Engineer: The target is a STAS domain-containing protein from Rhodococcus, possibly just one domain of it: MTVSDFTDVRSTAPARRHSIGIESYSPDLTVVRAVGELDMSARADLVNALDGALRGNAVVLLDLSAVDFMYSGAASVIVDAVERSDGRVEVFAPTRPARRVLDAVGASFIGEDPSAR

The starting binder is a nanobody: QVQLVESGGGLVQPGGSLRLSCAASGFTSNIYMMGWYRQAPGKQRELVARFLIVGLTDYADSVKGRFTISGDNAKNTVYLQMNSLKPEDTAVYYCNAYRWRLRGGVTKEDYWGQGTQVTVSS

Modelled complex:
């Protein structure tokens, strides 16, 4: 009996490995919550969620606490949103996978306190 | 105007516990985050724990499982319960509050307490 007898079941997995939701927490605060693996397939969803959240005047908290993986393109989308929003997007990245990629592209995030310096 | 006053520091033996308090005045409904930072002599200030208004918490790896941040909104007070203290926890502990103001753009405001000394020594 060999290891090759095991069935590959990845073809029955969900079509995507992420979810991105928007919640209006209050008139002044909208939360964009990302969950899972932010690979290339998540780019459009992330752009759409951030654009949608930014149409109002609220601060946008991007919650990456449930993100297990982030490709550099997703980090670039986040940096662009922070920059074009003139600081209305605040990024919460308490886990190392997200923080490492965001640090590499020069993003500011709440998981690190830039004002503490 | 927001003011933050820490208390509860002191000298404790390794393995002991302390509970820090941060009393806040002048708080409004737009405070988004409160937390604790610490600074040892000759070192940079570092995050210890924070609590975001949306229910998220964040802890430094070095304190996970030993420290707990909590709040009492009725008293405008946050607490840091510190258990299983180690000599490396010796530092001045600062309370921090963070808010946004939306006035012609986003203004970010940090408020800091004066600090309370925690010393863990035999």
């Amino acid at each position: 009996m060999t290891v090759s007898d095991f069935t590959d079941v990845r073809s029955t997995a969900p079509a995507r490995r992420h979810s991105i939701g928007i919640e209006s927490y209050s008139p002044d605060l909208t939360v964009v919550r990302a969950v899972g693996e932010l690979d290339m397939s998540a780019r459009a969803d992330l752009v759409n969620a951030l654009d949608g959240a930014l149409r109002g005047n609220a601060v946008v908290l991007l919650d990456l606490s449930a993100v297990d993986f982030m490709y550099s393109g997703a980090a670039s989308v986040i940096v662009d949103a922070v920059e074009r929003s003139d600081g209305r997007v605040e990024v919460f990245a308490p886990t190392r996978p997200a923080r490492r990629v965001l640090d590499a592209v020069g993003a500011s995030f709440i998981g690190e306190d830039p004002s503490a310096r | 105007q927001v003011q933050l006053v820490e208390s509860g520091g002191g000298l404790v033996q390794p393995g002991g516990s302390l509970r820090l308090s941060c009393a806040a005045s002048g708080f409004t409904s737009n405070i988004y985050m409160m937390g604790w930072y610490r600074q040892a002599p000759g070192k940079q200030r570092e995050l210890v724990a924070r609590f975001l208004i949306v229910g998220l918490t964040d802890y430094a790896d070095s304190v996970k499982g030993r420290f707990t941040i909590s709040g009492d909104n009725a008293k405008n007070t946050v607490y840091l319960q510190m258990n299983s203290l180690k000599p490396e926890d010796t530092a001045v502990y600062y309370c921090n509050a963070y808010r946004w103001r939306l006035r012609g753009g986003v203004t970010k405001e940090d408020y800091w307490g004066q600090g309370t000394q925690v010393t863990v020594s035999s």

Where do they meet?

Analyst: Mainly on the target's strands, where Y25, L29, V59, L61 and F92, along with loop residue I110, offer hydrophobic surface among charged residues such as D63, E90 and R96. All three binding loops, the CDRs, take part, as does the framework. Numbering runs sequentially along each chain rather than by an antibody scheme. Every structure and binding outcome here is computed, not measured.

Engineer: With the starting design as the baseline, what do the binder replacements L56N in CDR2 and N96E in CDR3 do?

Analyst: They bring a large predicted loss. Binder L56 rests against target D63 and F92, while N96 has no lasting contact. The variant cannot be placed reliably, so its new contacts are unknown, but polar asparagine probably covers an aromatic ring less well than leucine.

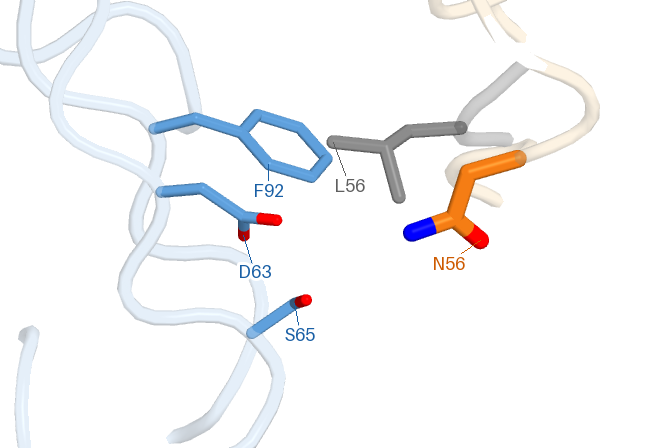
L56N, overlaid on the baseline pose near target D63, S65 and F92, with the old side chain gray, the new one orange and target residues blue. These views use one predicted model apiece and draw its polar contacts as dashes; only those that persist from model to model count as bonds in the text.

Engineer: What about Y32Q in CDR1, with L52F in CDR2 and D110Y in CDR3?

Analyst: The modelled interaction gets weaker. In the baseline, Y32 meets target L29, L52 sits on target L61 and F92, and binder D110 has no regular partner. No dependable pose emerges, though glutamine may be too polar, or phenylalanine too bulky, for these spots.

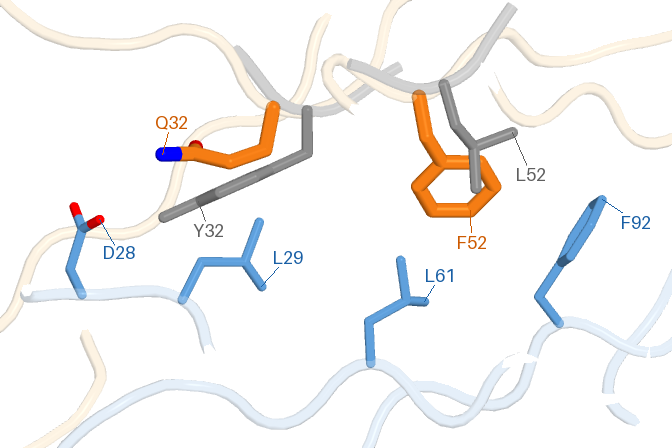
L52F and Y32Q beside target D28, L29, L61 and F92.

Engineer: And L56W with D110Q?

Analyst: That variant is predicted to bind more weakly, and its placement is uncertain. Tryptophan keeps the position hydrophobic but may not fit where leucine lies against target D63 and F92.

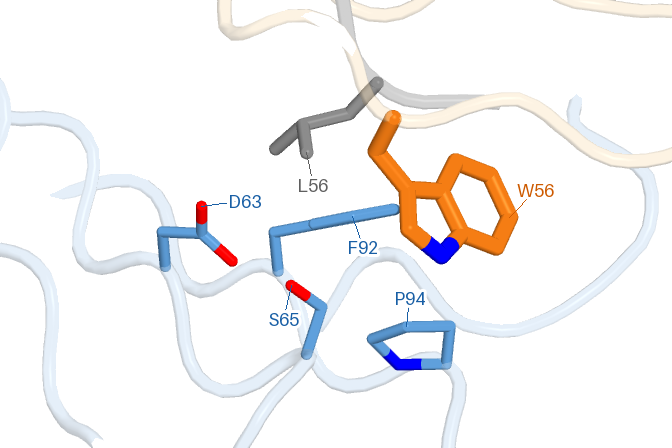
L56W near target D63, S65, F92 and P94.

Engineer: How do Y98P and K108I, both in CDR3, fare?

Analyst: They are predicted to diminish binding sharply. Binder K108 forms a salt bridge with target E90, which Y98 only grazes. Isoleucine cannot pair charges, and proline may distort the loop, but there is no trustworthy pose to check either idea.

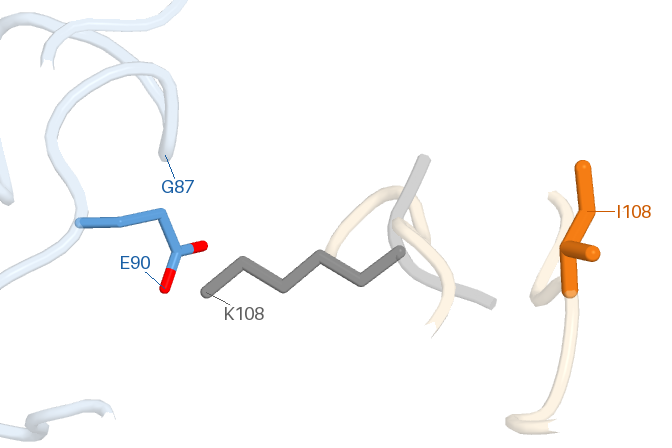
K108I, overlaid on the baseline pose, with target G87 and E90.

Engineer: Suppose L56D is paired with V106I in CDR3.

Analyst: The predicted loss is large, with the binding geometry unresolved. Aspartate would put a negative charge beside target D63, a plausible source of repulsion. Isoleucine also adds bulk where V106 touches target G87 and R88.

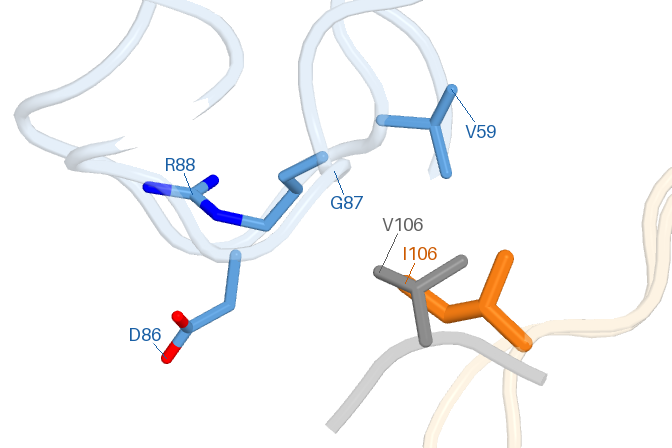
V106I beside target V59, D86, G87 and R88.

Engineer: What follows from R50K in CDR2 and L102W in CDR3?

Analyst: A much weaker modelled interaction. Binder R50 hydrogen-bonds to the backbone of target I110, and L102 leans on target V59. Lysine keeps the charge with a different reach, and tryptophan needs more room. Without a credible pose, the cause stays open.

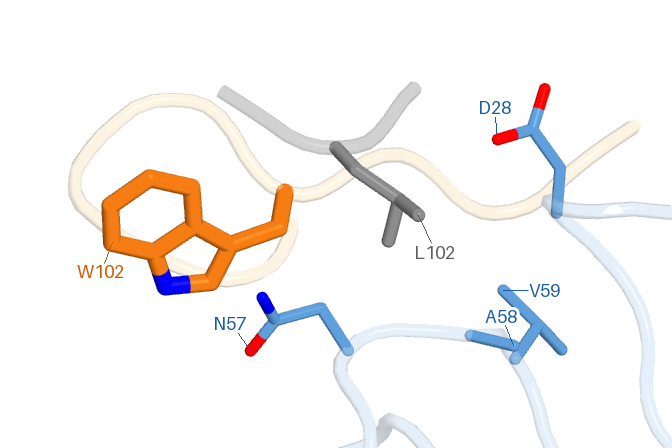
L102W, overlaid on the baseline pose, near target D28, N57, A58 and V59.

Engineer: And M33W in CDR1 with R50Q?

Analyst: This pair is predicted to bind far more weakly. Both original residues contact target I110, the methionine by packing. A rigid tryptophan might crowd that spot, though the variant's position is too uncertain to tell.

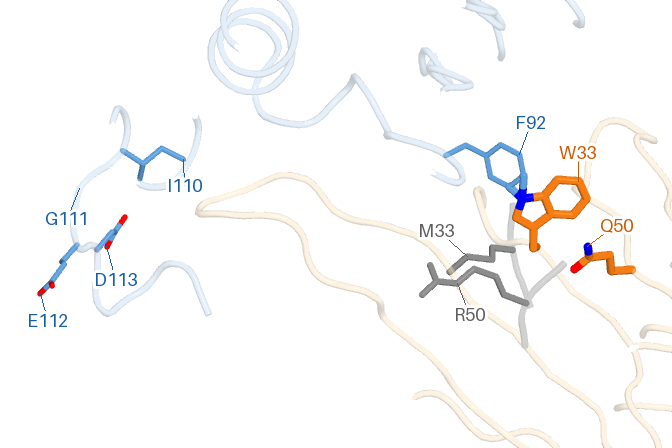
M33W and R50Q facing target F92 and the stretch from I110 to D113.

Engineer: What happens with R50F and T57I, both in CDR2?

Analyst: They give a predicted loss and no reliable pose. Phenylalanine gives up the hydrogen bond to target I110 while remaining bulky, and T57 only brushes target F92 to begin with. Neither change can be singled out.

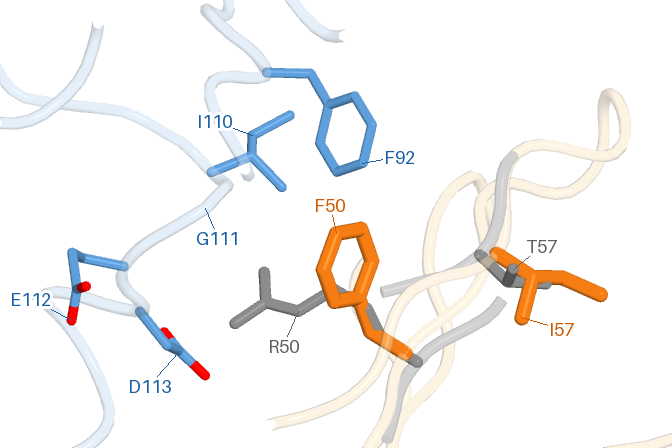
R50F and T57I, overlaid on the baseline pose, near target F92, I110 and G111.

Engineer: How about Y32I, V106S and K108T?

Analyst: The modelled interaction gets far weaker, and the arrangement is unclear. The replacements alter contacts with target L29, G87 and R88, and remove the charge that pairs with target E90. Losing that salt bridge is a suspect here, as with K108I.

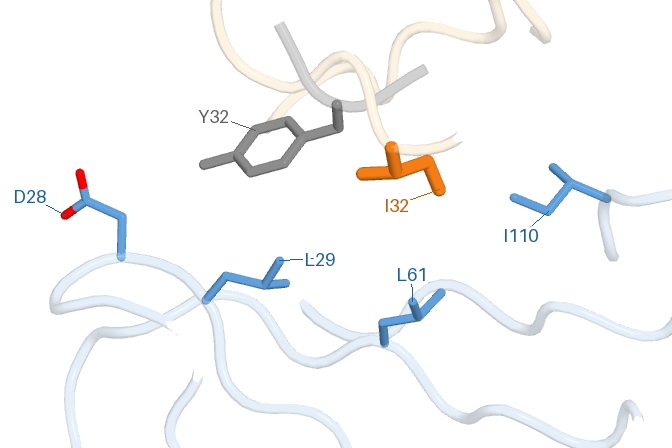
Y32I among target D28, L29, L61 and I110.

Engineer: Then V54S and D58N in CDR2, with L102I?

Analyst: A large predicted loss. The original residues touch target Y25, F92 and V59, respectively. Serine offers the tyrosine ring less hydrophobic surface than valine does, which may matter, but the new contacts cannot be read with any confidence.

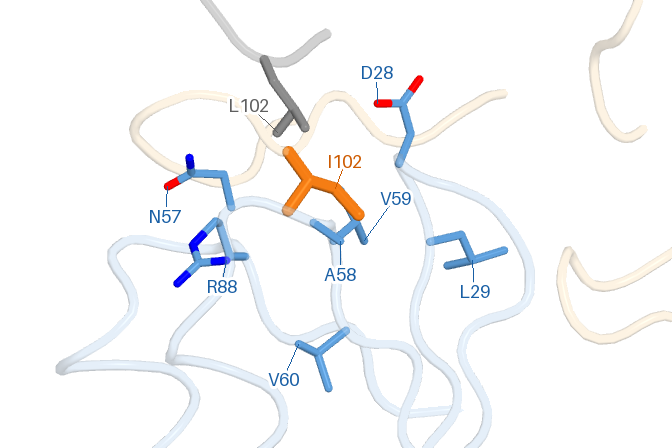
L102I, overlaid on the baseline pose, near target D28, L29, V59 and R88.

Engineer: What of V54I and D58F, with W100H in CDR3?

Analyst: They are predicted to diminish binding. Binder W100 spans target L29, V59, E90 and I110 and hydrogen-bonds to E90. The more polar histidine may suit that patch poorly, though both CDR2 residues also grow and the pose is unsettled.

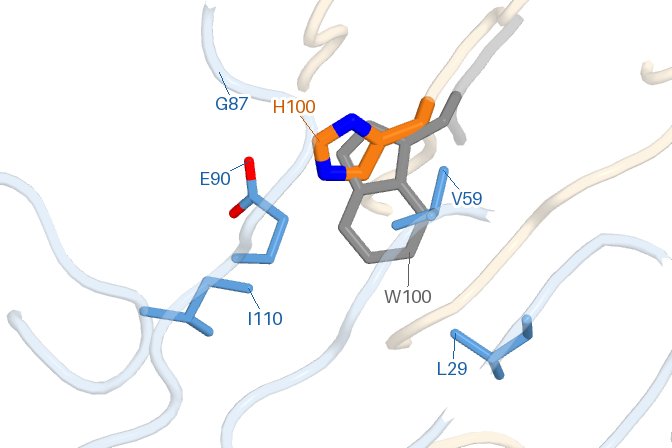
W100H with target L29, V59, G87, E90 and I110.

Engineer: And L56S together with D58V?

Analyst: That variant is predicted to bind much more weakly. Both original side chains lie against target F92, so the pair may disturb the packing around that ring. This is inference, since no convincing pose appears.

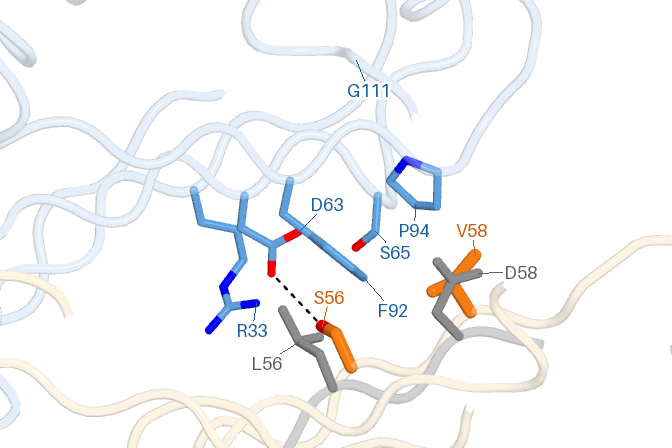
L56S and D58V near target D63, S65, F92 and P94.

Engineer: What do L52V and L56A do?

Analyst: The modelled interaction weakens, again with doubtful placement. Both stay hydrophobic but get shorter, perhaps leaving gaps over target L61 and F92. The leucines' size and shape seem to count as well as their chemistry.

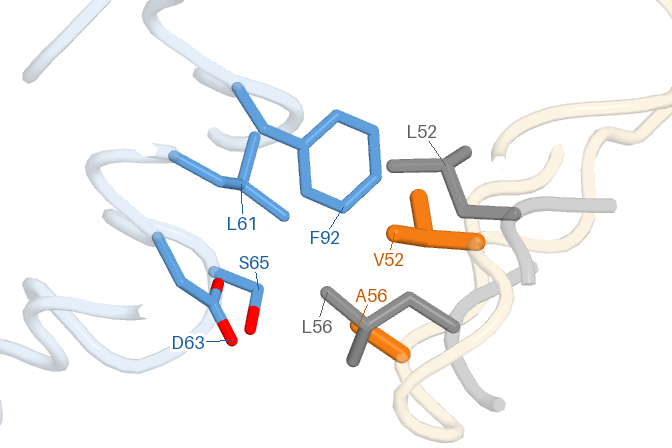
L56A and L52V beside target L61, D63, S65 and F92.

Engineer: How does R50V with I53V, both in CDR2, compare?

Analyst: It brings a predicted gain and becomes the baseline. V53 keeps the packing and backbone hydrogen bond with target Y25. V50 has no persistent contact, so arginine's bond to target I110 is evidently dispensable here.

Elsewhere, binder Y32 reaches target E90, L47 meets target G111, and K108 bonds to the backbone of target G87. W100 loses its hydrogen bond to target E90, and L102 leaves target V59. A small residue at 50 may let the binder settle differently, but the replacements are not separated.

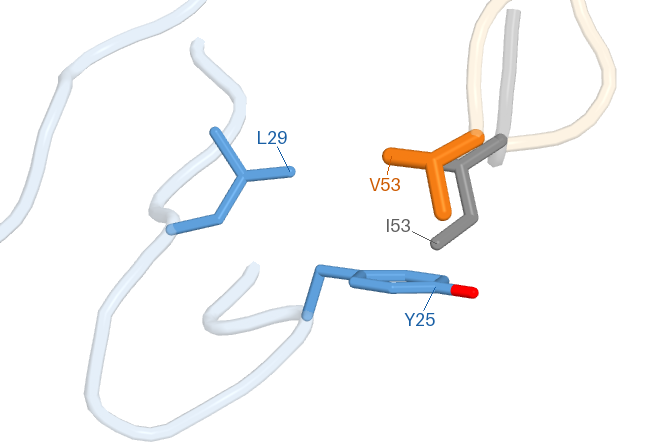
I53V next to target Y25 and L29.

Engineer: On that baseline, what about Y32L and Y98L?

Analyst: They are predicted to boost binding greatly, and both carry forward. Binder residue 32 shifts from target L61, E90 and I110 to target L29 and E90. Residue 98 gives up the hydrogen bond it makes to target E90 in the preceding baseline and now just skims it. W100 picks up target G87 and R88, while K108 loses G87. Leucine may fit better beside target L29, but the contacts do not explain so large a change.

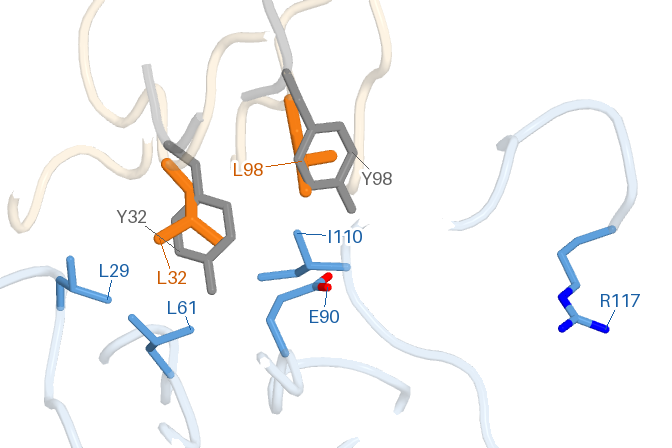
Y32L and Y98L with target L29, L61, E90, I110 and R117.

Engineer: And W100R with L102R?

Analyst: Predicted binding is about the same, so the baseline stays. R100 keeps target V59 and turns a hydrogen bond with target E90 into a salt bridge, but lets go of target G87 and R88. R102 leaves target V59 to hydrogen-bond with target N57, ending up near the likewise positive target R88. The new polar bonds may be offset by repulsion and lost packing.

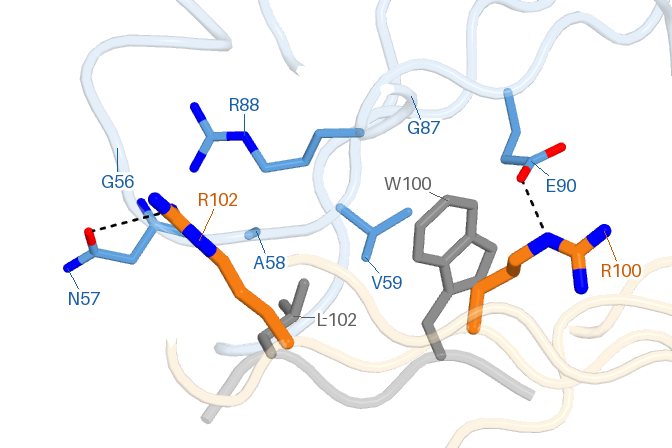
L102R and W100R near target N57, V59, G87, R88 and E90.

Engineer: What comes of D58N and L98V?

Analyst: A predicted loss. In this baseline, binder D58 forms a salt bridge with target R99. Neutral asparagine keeps the packing on target F92 and P94 but loses that bridge, a likely cost. V98 no longer reaches target E90, and W100 slips off target G87 and R88, although L32 and M33 gain contact with target I110.

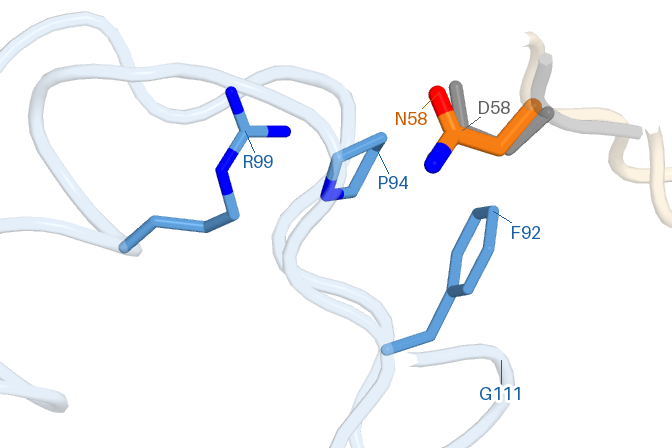
D58N beside target F92, P94, R99 and G111.

Engineer: How do M33L, L98Y and W100F fare?

Analyst: The variant is predicted to bind more tightly and takes over as the baseline. L33 settles against target I110, which methionine only brushes. The restored Y98 hydrogen-bonds to target E90 and packs against it and I110. F100 gives up target G87, R88 and E90, keeping V59 and adding D28.

Binder L32 also reaches target I110, and framework Y37 bonds to the backbone of target G111 and touches D113, while L47 loses G111. Fuller coverage of target I110 may explain the result. Tyrosine's return also suggests that the earlier predicted gain need not come from Y98L.

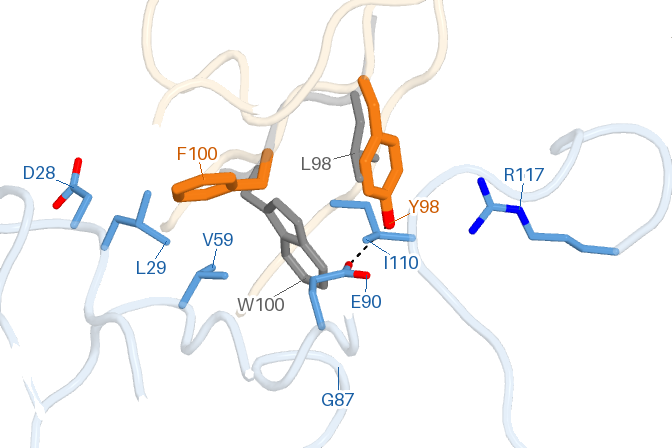
W100F and L98Y among target D28, L29, V59, E90 and I110.

Engineer: What about V50T, F100Y and D110W?

Analyst: The modelled interaction gets weaker, so none is kept. Binder D110 by now touches target P114 and forms a salt bridge with target R117; tryptophan loses the bridge and only grazes the proline. Y100 trades target D28 for L29, and T50 drops a faint contact with target G111. Binder R101 gains a backbone bond to target D86, but N30 loses target D28 and R45 loses its bridge to target D113. The broken charge pairs are a plausible cause.

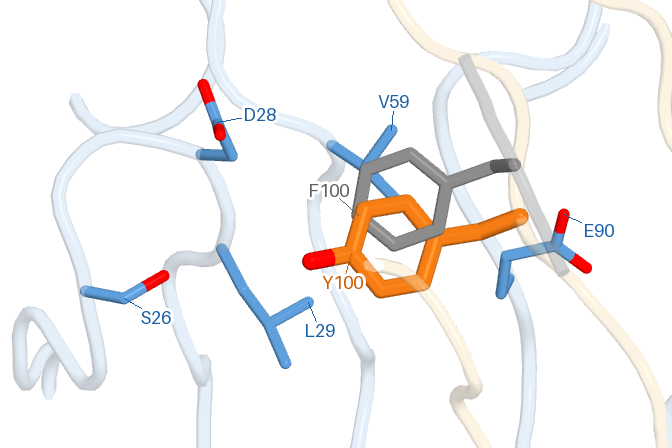
F100Y near target S26, D28, L29, V59 and E90.

Engineer: Which design is best overall?

Analyst: The one carrying Y32L, M33L, R50V, I53V and W100F, with Y98 back in place. It has a confidently modelled interface and is predicted to bind far more tightly than the start: QVQLVESGGGLVQPGGSLRLSCAASGFTSNILLMGWYRQAPGKQRELVAVFLVVGLTDYADSVKGRFTISGDNAKNTVYLQMNSLKPEDTAVYYCNAYRFRLRGGVTKEDYWGQGTQVTVSS

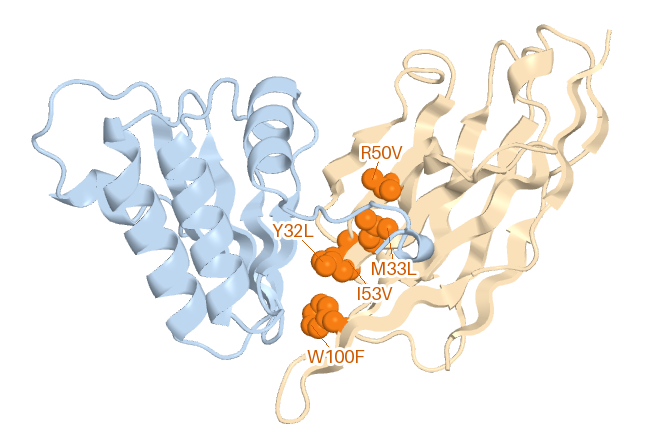
The final complex, with the target pale blue, the binder pale orange and side chains that differ from the start as orange spheres.

Engineer: So what does this target want from a binder?

Analyst: The predictions favor a hydrophobic center of moderately sized side chains. Binder L52 and L56 cover target F92, V53 and V54 meet target Y25, L32 and L33 cover target I110, and F100 lies on target V59 and D28. Position 50 does best as a small, nonpolar valine. Position 98 accepts leucine, but in the best design a tyrosine there both packs and hydrogen-bonds to target E90.

Around that center, they favor complementary charges: binder K108 with target E90, D58 with target R99, D61 with target R96, D110 with target R117, and R45 with target D113.

They disfavor replacing the leucines at 52 and 56, removing the charges at 58, 108 or 110, and putting tryptophan at 33 or proline at 98. Adding arginines to CDR3 brings no net predicted gain. Every variant combines replacements, and many lack a reliable pose, so these preferences are inferences from combinations rather than isolated effects.